A methionine in one of the target's helices, side by side with a leucine, marks the site where this antibody Fv is modelled to sit. The target is an RNA-binding S4 domain-containing protein from a Saprospiraceae bacterium, possibly just one domain of it.

Target: MIELSIQLSGQEYIELNKLLKLMNVVDSGGMANQMILDGEVKVNGNPAHEKRKKIRPGDVVAIGDHRIEVIAQDPEL

Starting Fv: VH: QVQLKQSGPGLVQPSQSLSITCTVSGFSLTSYDVHWVRQSPGKGLEWLGVIYSEGYVAYNTPFTSRLSINKDNSKSQVFFKMNSLQSNDTAIYYCARGLGGEPNVLAYWGQGTLVTVSA VL: DILLTQSPVILSVSPGERVSFSCRASQSISNKLHWYQQRTNGSPRLLIKYASTLVDGIPSRFSGSGSGTDFTLSINSVESEDIADYYCQQDQPLLLTFGAGTKLELK

The two are predicted to dock like this:
């Protein structure tokens, strides 16, 4: 189940390590990098090993039991 | 001195939209995240989302389809808009800022905006 | 989601007594638990960060302890100005969630 949605701010993507730091998964970017390299993060159900993997709208990132969806900037409703 | 000041209370008809402006002073929106939290009798304190200093927004999933958080850094304003309000959306809505280096430790709060959705 | 269970719902004490508030997390959150005070008609006020760190400007009669799943806020000697609701909050990744609160009242 998706617990959070991350809306990009006009960008086409967010890098995975930045996403982890932004979400307070780790205290530092270095720890985010290590978590990814250790295979603790999945993108769309597959382990991700690229610390700068581009995460785009529609992608789902899983960290332990947590699931996050990345979404596009809201085109103002 | 850090302050967050919110636009005043509102009476909202069912299915209408809510808009709250949080005007900040004593800090820059390019350096700090701003959170939104509401407080209702039914759900207590409920985190709704955050606009990050970089401009990304995280939404608590139940609200993603009807909540929009934006900001204007040059005006020191954060804008909260929620659509399709129902009676269980009656609550006090707060904007809040974390400590430097500890963005999820909510040290500074706005005064709150009471929103009543008529039954 | 991480559930925070606060107990009891209401604490009734006399001025000068020691009081403790309990917050239990549904899974380990390490020390990532923060305590807030909310007086009637007021906004939440941060008291304790990271289970045990007293925030600048908060009276030293407040203290916090615990880690993992069981956390305690204590007031060494309750004063009348401490009449308020008290909430715990976790900031584990992704979601900020709050306990339902404990009301402190004087006898």
């Amino acid at each position: 189940m998706i617990e959070l949605s991350i809306q990009l701010s006009g960008q086409e993507y967010i890098e995975l390590n930045k996403l982890l730091k932004l979400m307070n998964v780790v205290d530092s970017g270095g720890m985010a990098n290590q978590m990814i390299l250790d295979g603790e993060v999945k993108v769309n159900g597959n382990p991700a090993h690229e610390k700068r993997k581009k995460i785009r709208p529609g992608d789902v990132v899983a960290i332990g039991d947590h699931r996050i969806e990345v979404i596009a900037q809201d085109p103002e409703l | 001195q850090v302050q967050l000041k919110q636009s005043g209370p509102g009476l909202v008809q069912p299915s209408q939209s809510l808009s709250i402006t949080c005007t900040v002073s004593g800090f820059s929106l390019t350096s700090y995240d701003v959170h939104w939290v509401r407080q209702s009798p039914g759900k207590g304190l409920e985190w709704l989302g955050v606009i990050y200093s970089e401009g990304y927004v995280a939404y608590n999933t139940p609200f993603t389809s009807r909540l929009s958080i934006n900001k204007d850094n040059s005006k020191s304003q954060v804008f909260f808009k929620m659509n399709s309000l129902q009676s269980n959306d009656t609550a006090i809505y707060y904007c809040a800022r974390g400590l430097g280096g500890e963005p999820n430790v909510l040290a500074y709060w706005g005064q709150g905006t009471l929103v009543t959705v008529s039954a | 989601d991480i559930l925070l269970t606060q107990s009891p719902v209401i604490l009734s004490v006399s001025p000068g007594e020691r009081v403790s508030f309990s917050c239990r997390a549904s899974q380990s959150i390490s020390n990532k638990l923060h305590w807030y005070q909310q007086r009637t008609n007021g906004s939440p006020r941060l008291l304790i960060k990271y289970a045990s760190t007293l925030v600048d400007g908060i009276p030293s009669r407040f203290s916090g302890s615990g880690s993992g799943t069981d956390f305690t806020l204590s007031i060494n000697s309750v004063e009348s100005e401490d009449i308020a609701d008290y909430y715990c909050q976790q900031d584990q990744p992704l979601l900020l969630t709050f306990g339902a609160g404990t009301k402190l009242e004087l006898k």

All structures here are computed, and every effect comes from comparing predicted interfaces, not from measurement. Numbering runs sequentially along each chain.

That helical pair is target L22 and M23. In the starting model, VH Y52 and Y56 lean on L22, while VL L94 lies against M23 and target L4. VH V57 and Y59 pair their backbones with the target strand at Q7 and S5. Salt bridges join VH E54 to target K18 and VL K32 to target D27.

## Design 1: VL 91 and 93

With VL D91->T/P93->N introduced, the predicted affinity for the target holds about steady. In CDR-L3, position 91 hydrogen bonds to target N24 through its backbone, so threonine can do what aspartate did. P93 only grazes the target, whereas asparagine reaches target I2, but VL L94 loses target H66. Neither change is kept.

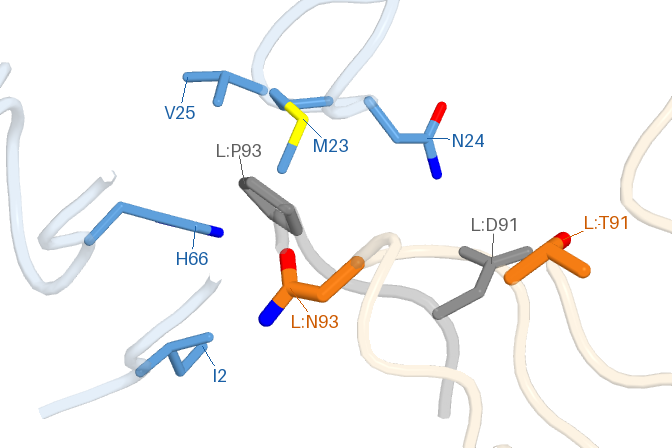
VL D91->T/P93->N near target I2, M23, N24 and H66, with old side chains gray, new ones orange and target residues blue. Throughout, dashed lines are the polar contacts of just the one model drawn; some don't hold up in repeat predictions, and the text doesn't count them.

## Design 2: VH 56 and VL 93

With VH Y56->F and VL P93->V applied, predicted binding is enhanced. The CDR-H2 ring stays against target L8, Q11, I14 and L22, trading K18 for I6, and valine settles against target I2. The backbone of VH G55 also gains a hydrogen bond to target S9. Both new side chains plausibly suit their largely nonpolar surroundings, though their contributions cannot be separated. This becomes the parent sequence.

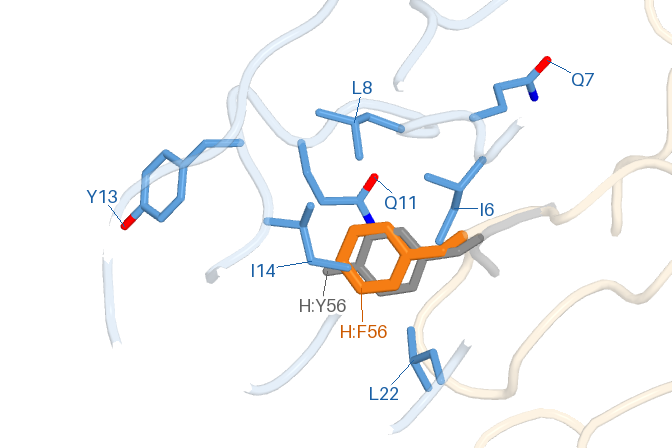
VH Y56->F beside target I6, L8, Q11, I14 and L22.

## Design 3: VH 56

Try VH F56->V, and binding drops, per the model. Phenylalanine spans the surface from target I6, L8, Q11 and I14 across to L22; valine keeps only L22. VH Y59 also loses target I71. A short, branched hydrocarbon apparently cannot cover this patch and offers no polar bond in exchange. F56 stays.

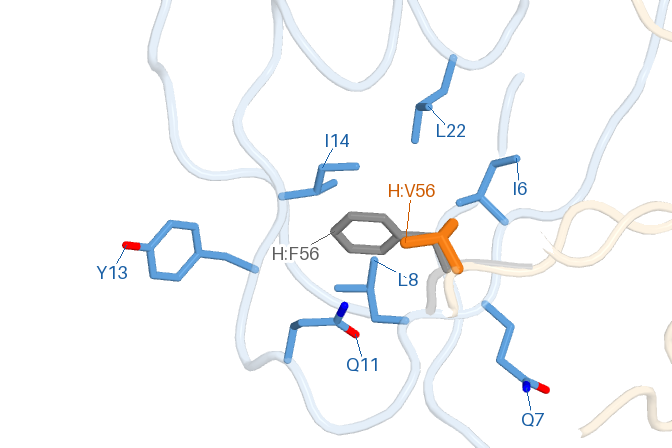
VH F56->V with target I6, L8, Q11, I14 and L22.

## Design 4: VH 52, VL 93 and 94

For the variant with VH Y52->L and VL V93->Y/L94->Y, predicted affinity decreases sharply. Leucine still touches target L22 but cannot make the tyrosine's hydrogen bond to its backbone. Y93 adds target H66, Y94 gives up target L4 for N24, and the salt bridge from VH E54 to target K18 disappears. No single change can be blamed, and all are discarded.

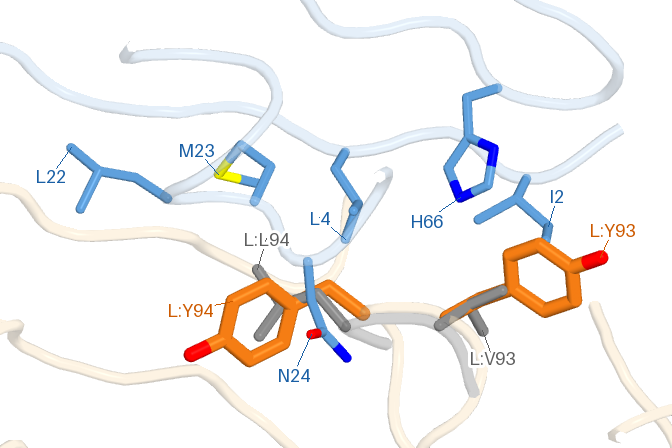
VL V93->Y/L94->Y among target I2, L4, M23, N24 and H66.

## Design 5: VH 57

With VH V57->H introduced, the modelled affinity falls a long way. Histidine keeps the backbone pairing with target Q7 and adds a hydrogen bond and side-chain contact there. Around it, however, VH W47 loses target L4, G55 loses S9 and Y59 loses I71. I suspect the ring disturbs how CDR-H2 lies along the strand, so a local gain costs more elsewhere. Valine stays.

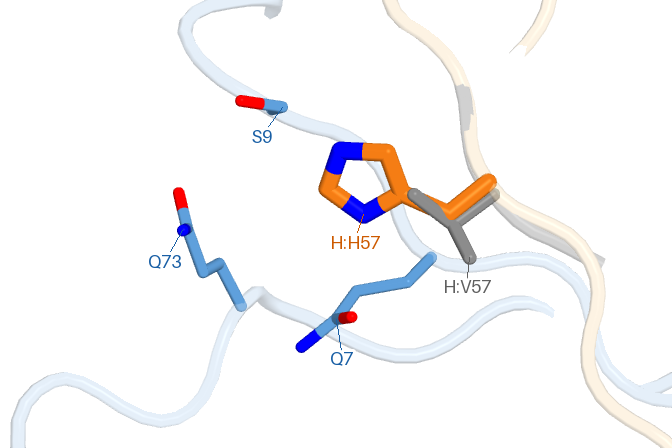
VH V57->H next to target Q7, S9 and Q73.

## Design 6: VL 94

With VL L94->Y applied alone, predicted binding is greatly reduced. Tyrosine contacts target L4 and M23, as leucine does, but its neighbors suffer. VH W47 loses target L4, VH T61 loses its bond to the L4 backbone, and VL L95 loses target I2. The ring is probably a poor shape for this tight spot, and the parent sequence stands.

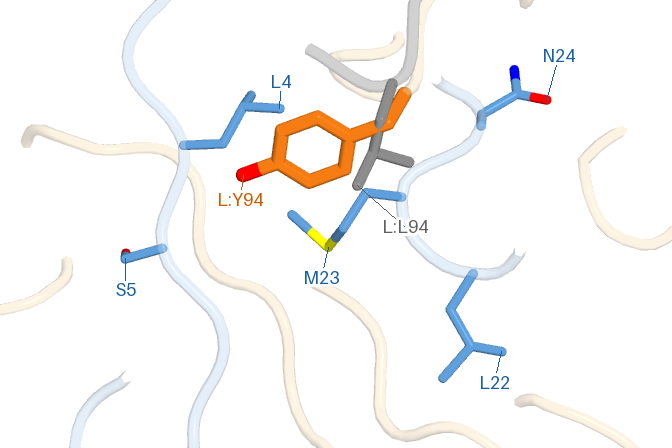
VL L94->Y beside target L4, L22, M23 and N24.

## Design 7: VH 57

Try VH V57->Q, and the model has binding drop. Glutamine preserves the backbone pairing and adds hydrogen bonds to target Q7 and S9. Meanwhile VH Y59 loses its own bond to Q7 and its contact with target I71. As with histidine, a longer polar side chain seems to engage Q7 at the expense of Y59. The change is dropped.

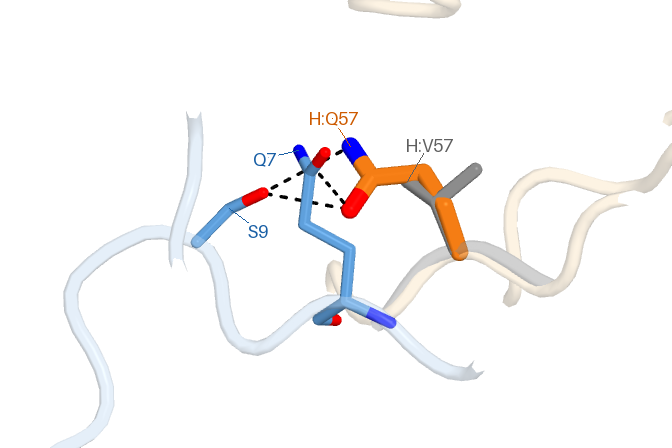
VH V57->Q with target Q7 and S9.

## Design 8: VH 52 and VL 95

For the variant with VH Y52->R and VL L95->R, computed affinity decreases steeply. R52 keeps the hydrogen bond to the backbone of target L22 but no longer rests against that residue. R95 exchanges contact with target I2 and L4 for a bond to the E3 backbone, and VH W47 loses L4 too. Putting charges where nonpolar surfaces met is the likely cost, though either arginine could dominate. Neither is kept.

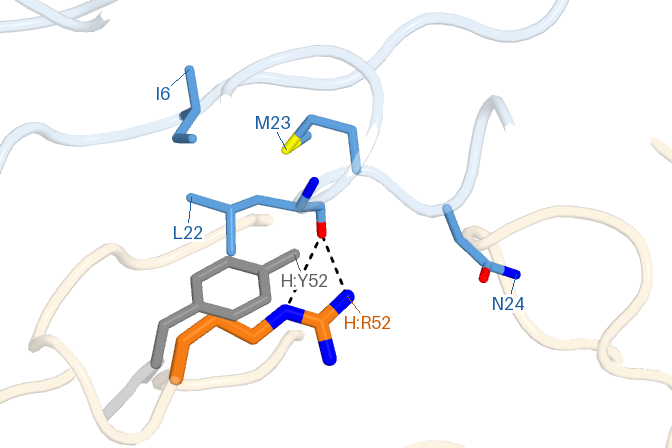
VH Y52->R near target I6, L22, M23 and N24.

## Design 9: VL 94

With VL L94->W introduced, predicted affinity falls heavily. The indole still touches target L4 and M23, but VH W47 loses L4, VH Y59 loses target I71, and VH T64 loses its bond to target S5. This echoes tyrosine and suggests that extra bulk here unseats VH from the strand. Leucine stays.

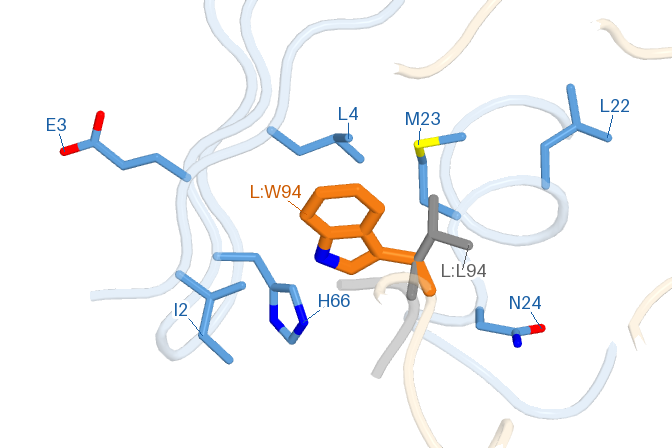
VL L94->W among target I2, L4, M23, N24 and H66.

## Design 10: VH 52 and VL 94

With VH Y52->D and VL L94->F applied, binding is expected to be much reduced. Aspartate swaps the bond to the target L22 backbone for a salt bridge with target K18, and phenylalanine adds target N24. Yet VH W47 and T61 lose contacts with target L4, just as with tyrosine alone at VL 94. That points toward the ring without clearing the aspartate. Both are discarded.

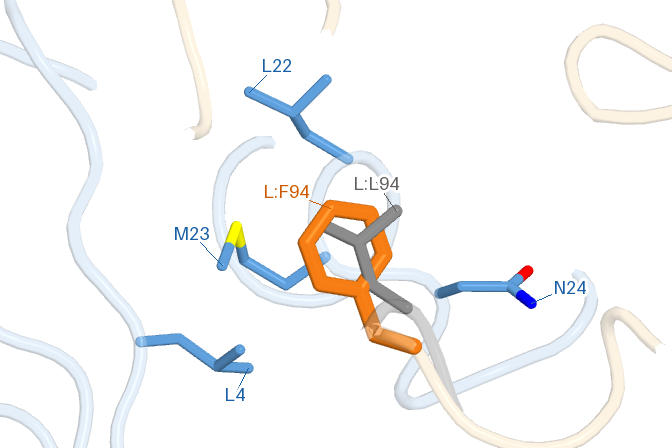
VL L94->F with target L4, L22, M23 and N24.

## Design 11: VH 52

Try VH Y52->F, and binding rises, per the model. Removing the hydroxyl removes the hydrogen bond to the target L22 backbone, while the ring stays against L22. No new contact explains the gain. Perhaps that bond never repays the cost of stripping water from the hydroxyl. This is the new parent sequence.

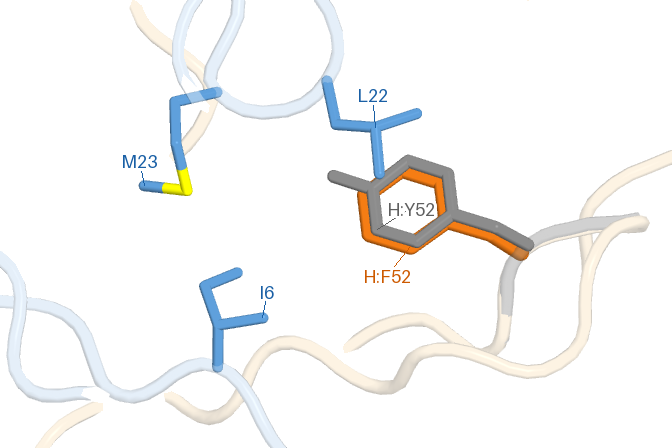
VH Y52->F beside target I6, L22 and M23.

## Design 12: VL 93 and 94

The VL V93->S/L94->Y variant's predicted affinity decreases markedly. Serine merely brushes target I2 and H66, where valine now sits snugly. Tyrosine adds target N24 and a backbone hydrogen bond with H66, but VH E54 loses target K18 and VH G55 loses S9. Since tyrosine at VL 94 is costly by itself, the serine's share is uncertain. Neither change goes forward.

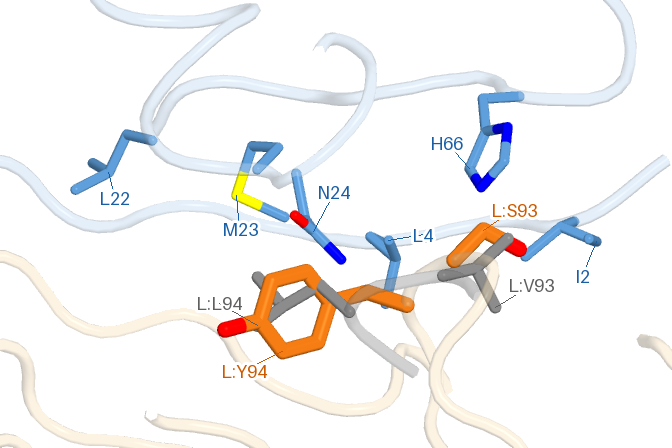
VL V93->S/L94->Y near target I2, L4, M23, N24 and H66.

## Design 13: VH 56 and VL 92

With VH F56->Y and VL Q92->R introduced, modelled affinity is about unchanged. Tyrosine covers the same patch as phenylalanine and adds target I6. Arginine, like the glutamine it replaces, only skims the target around N24. Unless the effects cancel, the hydroxyl at VH 56 matters little, which hints that VL V93 helped in design 2. The parent sequence stays.

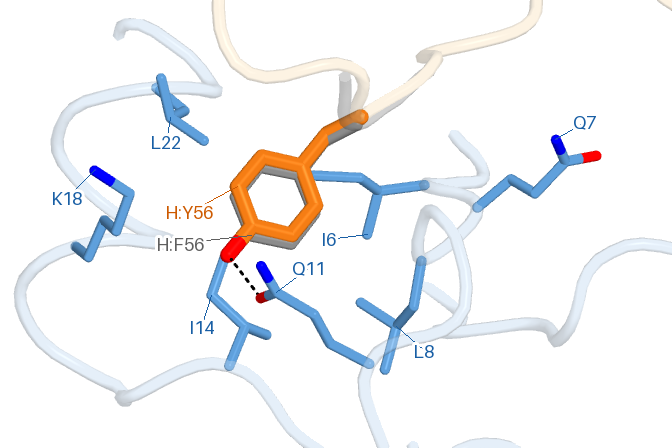
VH F56->Y against target I6, L8, Q11, I14, K18 and L22.

## Design 14: VH 52 and 56

With VH F52->L/F56->Y applied, predicted binding is strongly reduced. Leucine still reaches target L22, and tyrosine sits as in design 13. VH E54 loses close contact with target K18, G55 its bond to S9, and N70 its bond to Q73. Because Y56 was tolerated before, leucine is the likelier cause, suggesting that position 52 needs a flat ring and not just a nonpolar group. Both changes are dropped.

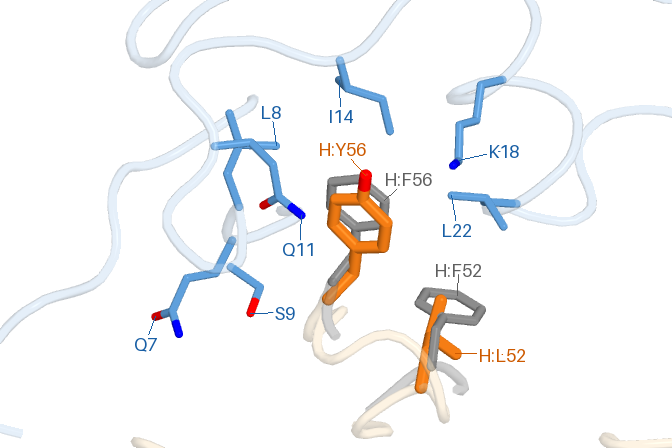
VH F52->L/F56->Y with target L8, Q11, I14, K18 and L22.

## Design 15: VH 56, 102 and 103

Try VH F56->N/E102->G/P103->K, and modelled binding rises. Asparagine gives up target I14 and K18 but touches I6, L8 and L22, and its amide hydrogen bonds to Q11 and the S9 backbone. VH F52 gains target M23, while VH E54 leaves its K18 salt bridge to rest on L22. In CDR-H3, G102 just grazes target N24 and K103 makes no lasting contact, so any effect of theirs is probably indirect. All three enter the parent sequence, with the credit unassigned.

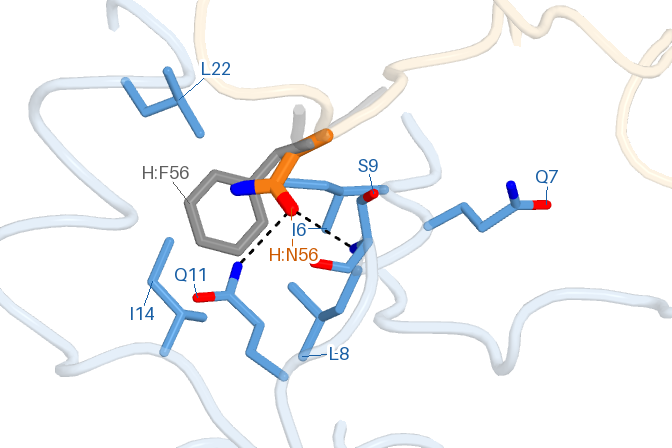
VH F56->N among target I6, L8, S9, Q11 and L22.

## Design 16: VH 57, VL 94 and 95

For the variant with VH V57->I and VL L94->V/L95->I, predicted affinity decreases sharply. I57 adds side-chain contact with target Q7, and V94 adds target N24. But VL I95 and V93 both lose target I2, and VH W47 loses L4. Even these conservative swaps seem to spoil the fit, perhaps by moving the branch point closer to the CDR-L3 backbone, though none is tested alone. None is kept.

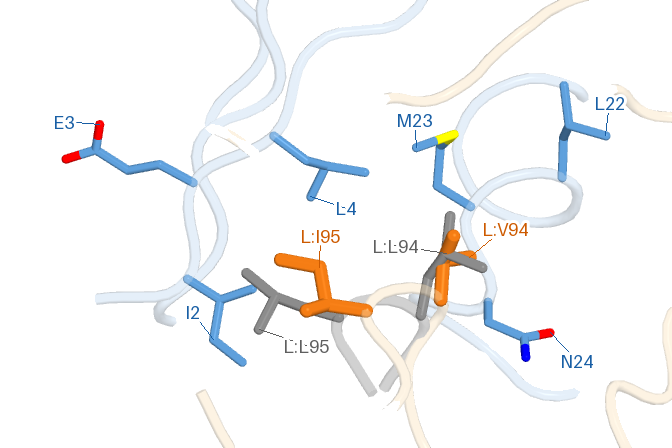
VL L94->V/L95->I near target I2, L4, M23 and N24.

## Design 17: VH 56

With VH N56->Y introduced, predicted affinity falls. The ring regains target I14 but forfeits the hydrogen bonds to S9 and Q11, while VH F52 loses target M23 and E54 loses L22. With CDR-H3 held constant, asparagine beats tyrosine, probably because it satisfies the polar rim of this patch and lets its neighbors close on the helix. N56 stays.

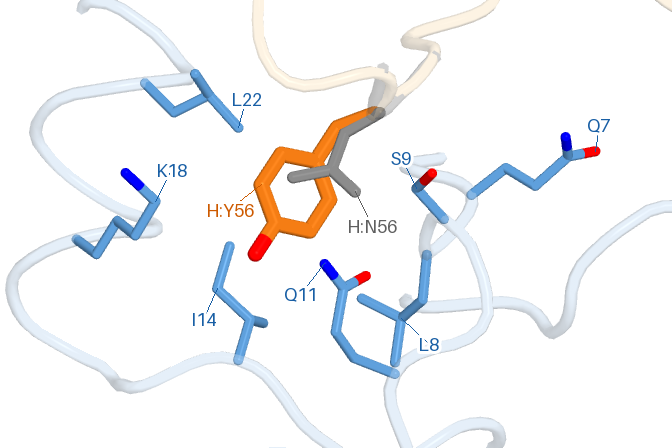
VH N56->Y beside target L8, S9, Q11, I14 and L22.

## What the target wants

The best overall is design 15, predicted to bind far better than the starting Fv, with a confidently modelled interface. It carries VH Y52->F/Y56->N/E102->G/P103->K and VL P93->V.

Final Fv: VH: QVQLKQSGPGLVQPSQSLSITCTVSGFSLTSYDVHWVRQSPGKGLEWLGVIFSEGNVAYNTPFTSRLSINKDNSKSQVFFKMNSLQSNDTAIYYCARGLGGGKNVLAYWGQGTLVTVSA VL: DILLTQSPVILSVSPGERVSFSCRASQSISNKLHWYQQRTNGSPRLLIKYASTLVDGIPSRFSGSGSGTDFTLSINSVESEDIADYYCQQDQVLLLTFGAGTKLELK

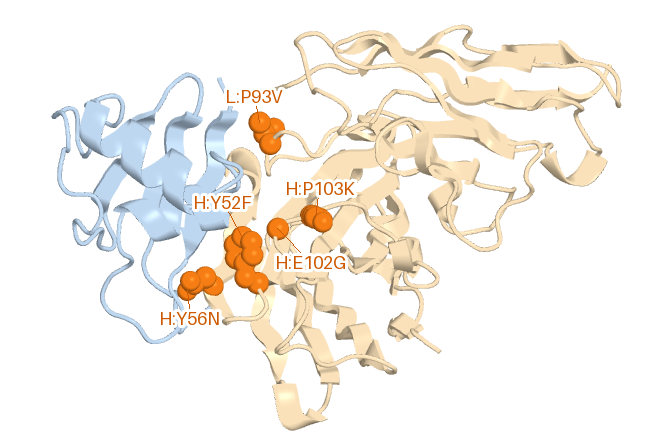
The final complex, with the target pale blue, the binder pale orange and side chains that differ from the start as orange spheres.

The predictions favor a close nonpolar fit over target I2, L4, L22 and M23, alongside backbone pairing with S5 and Q7. That means phenylalanine at VH 52 and leucine at VL 94, with VL L95 and VH W47 left against target L4. Valine at VL 93 suits target I2, though it is never tested alone.

At VH 56, asparagine is favored for bonding to target S9 and Q11; an aromatic ring is serviceable, and valine seems too short. VH 57 does best as valine, leaving Y59 undisturbed. VL 91 and 92 appear tolerant, and the salt bridge to target K18 looks dispensable.

The predictions argue against rings at VL 94, longer polar side chains at VH 57 and, less certainly, losing the ring at VH 52 or putting a charge at VL 95. An added hydrogen bond rarely pays here if it loosens the neighboring contacts along the target strand.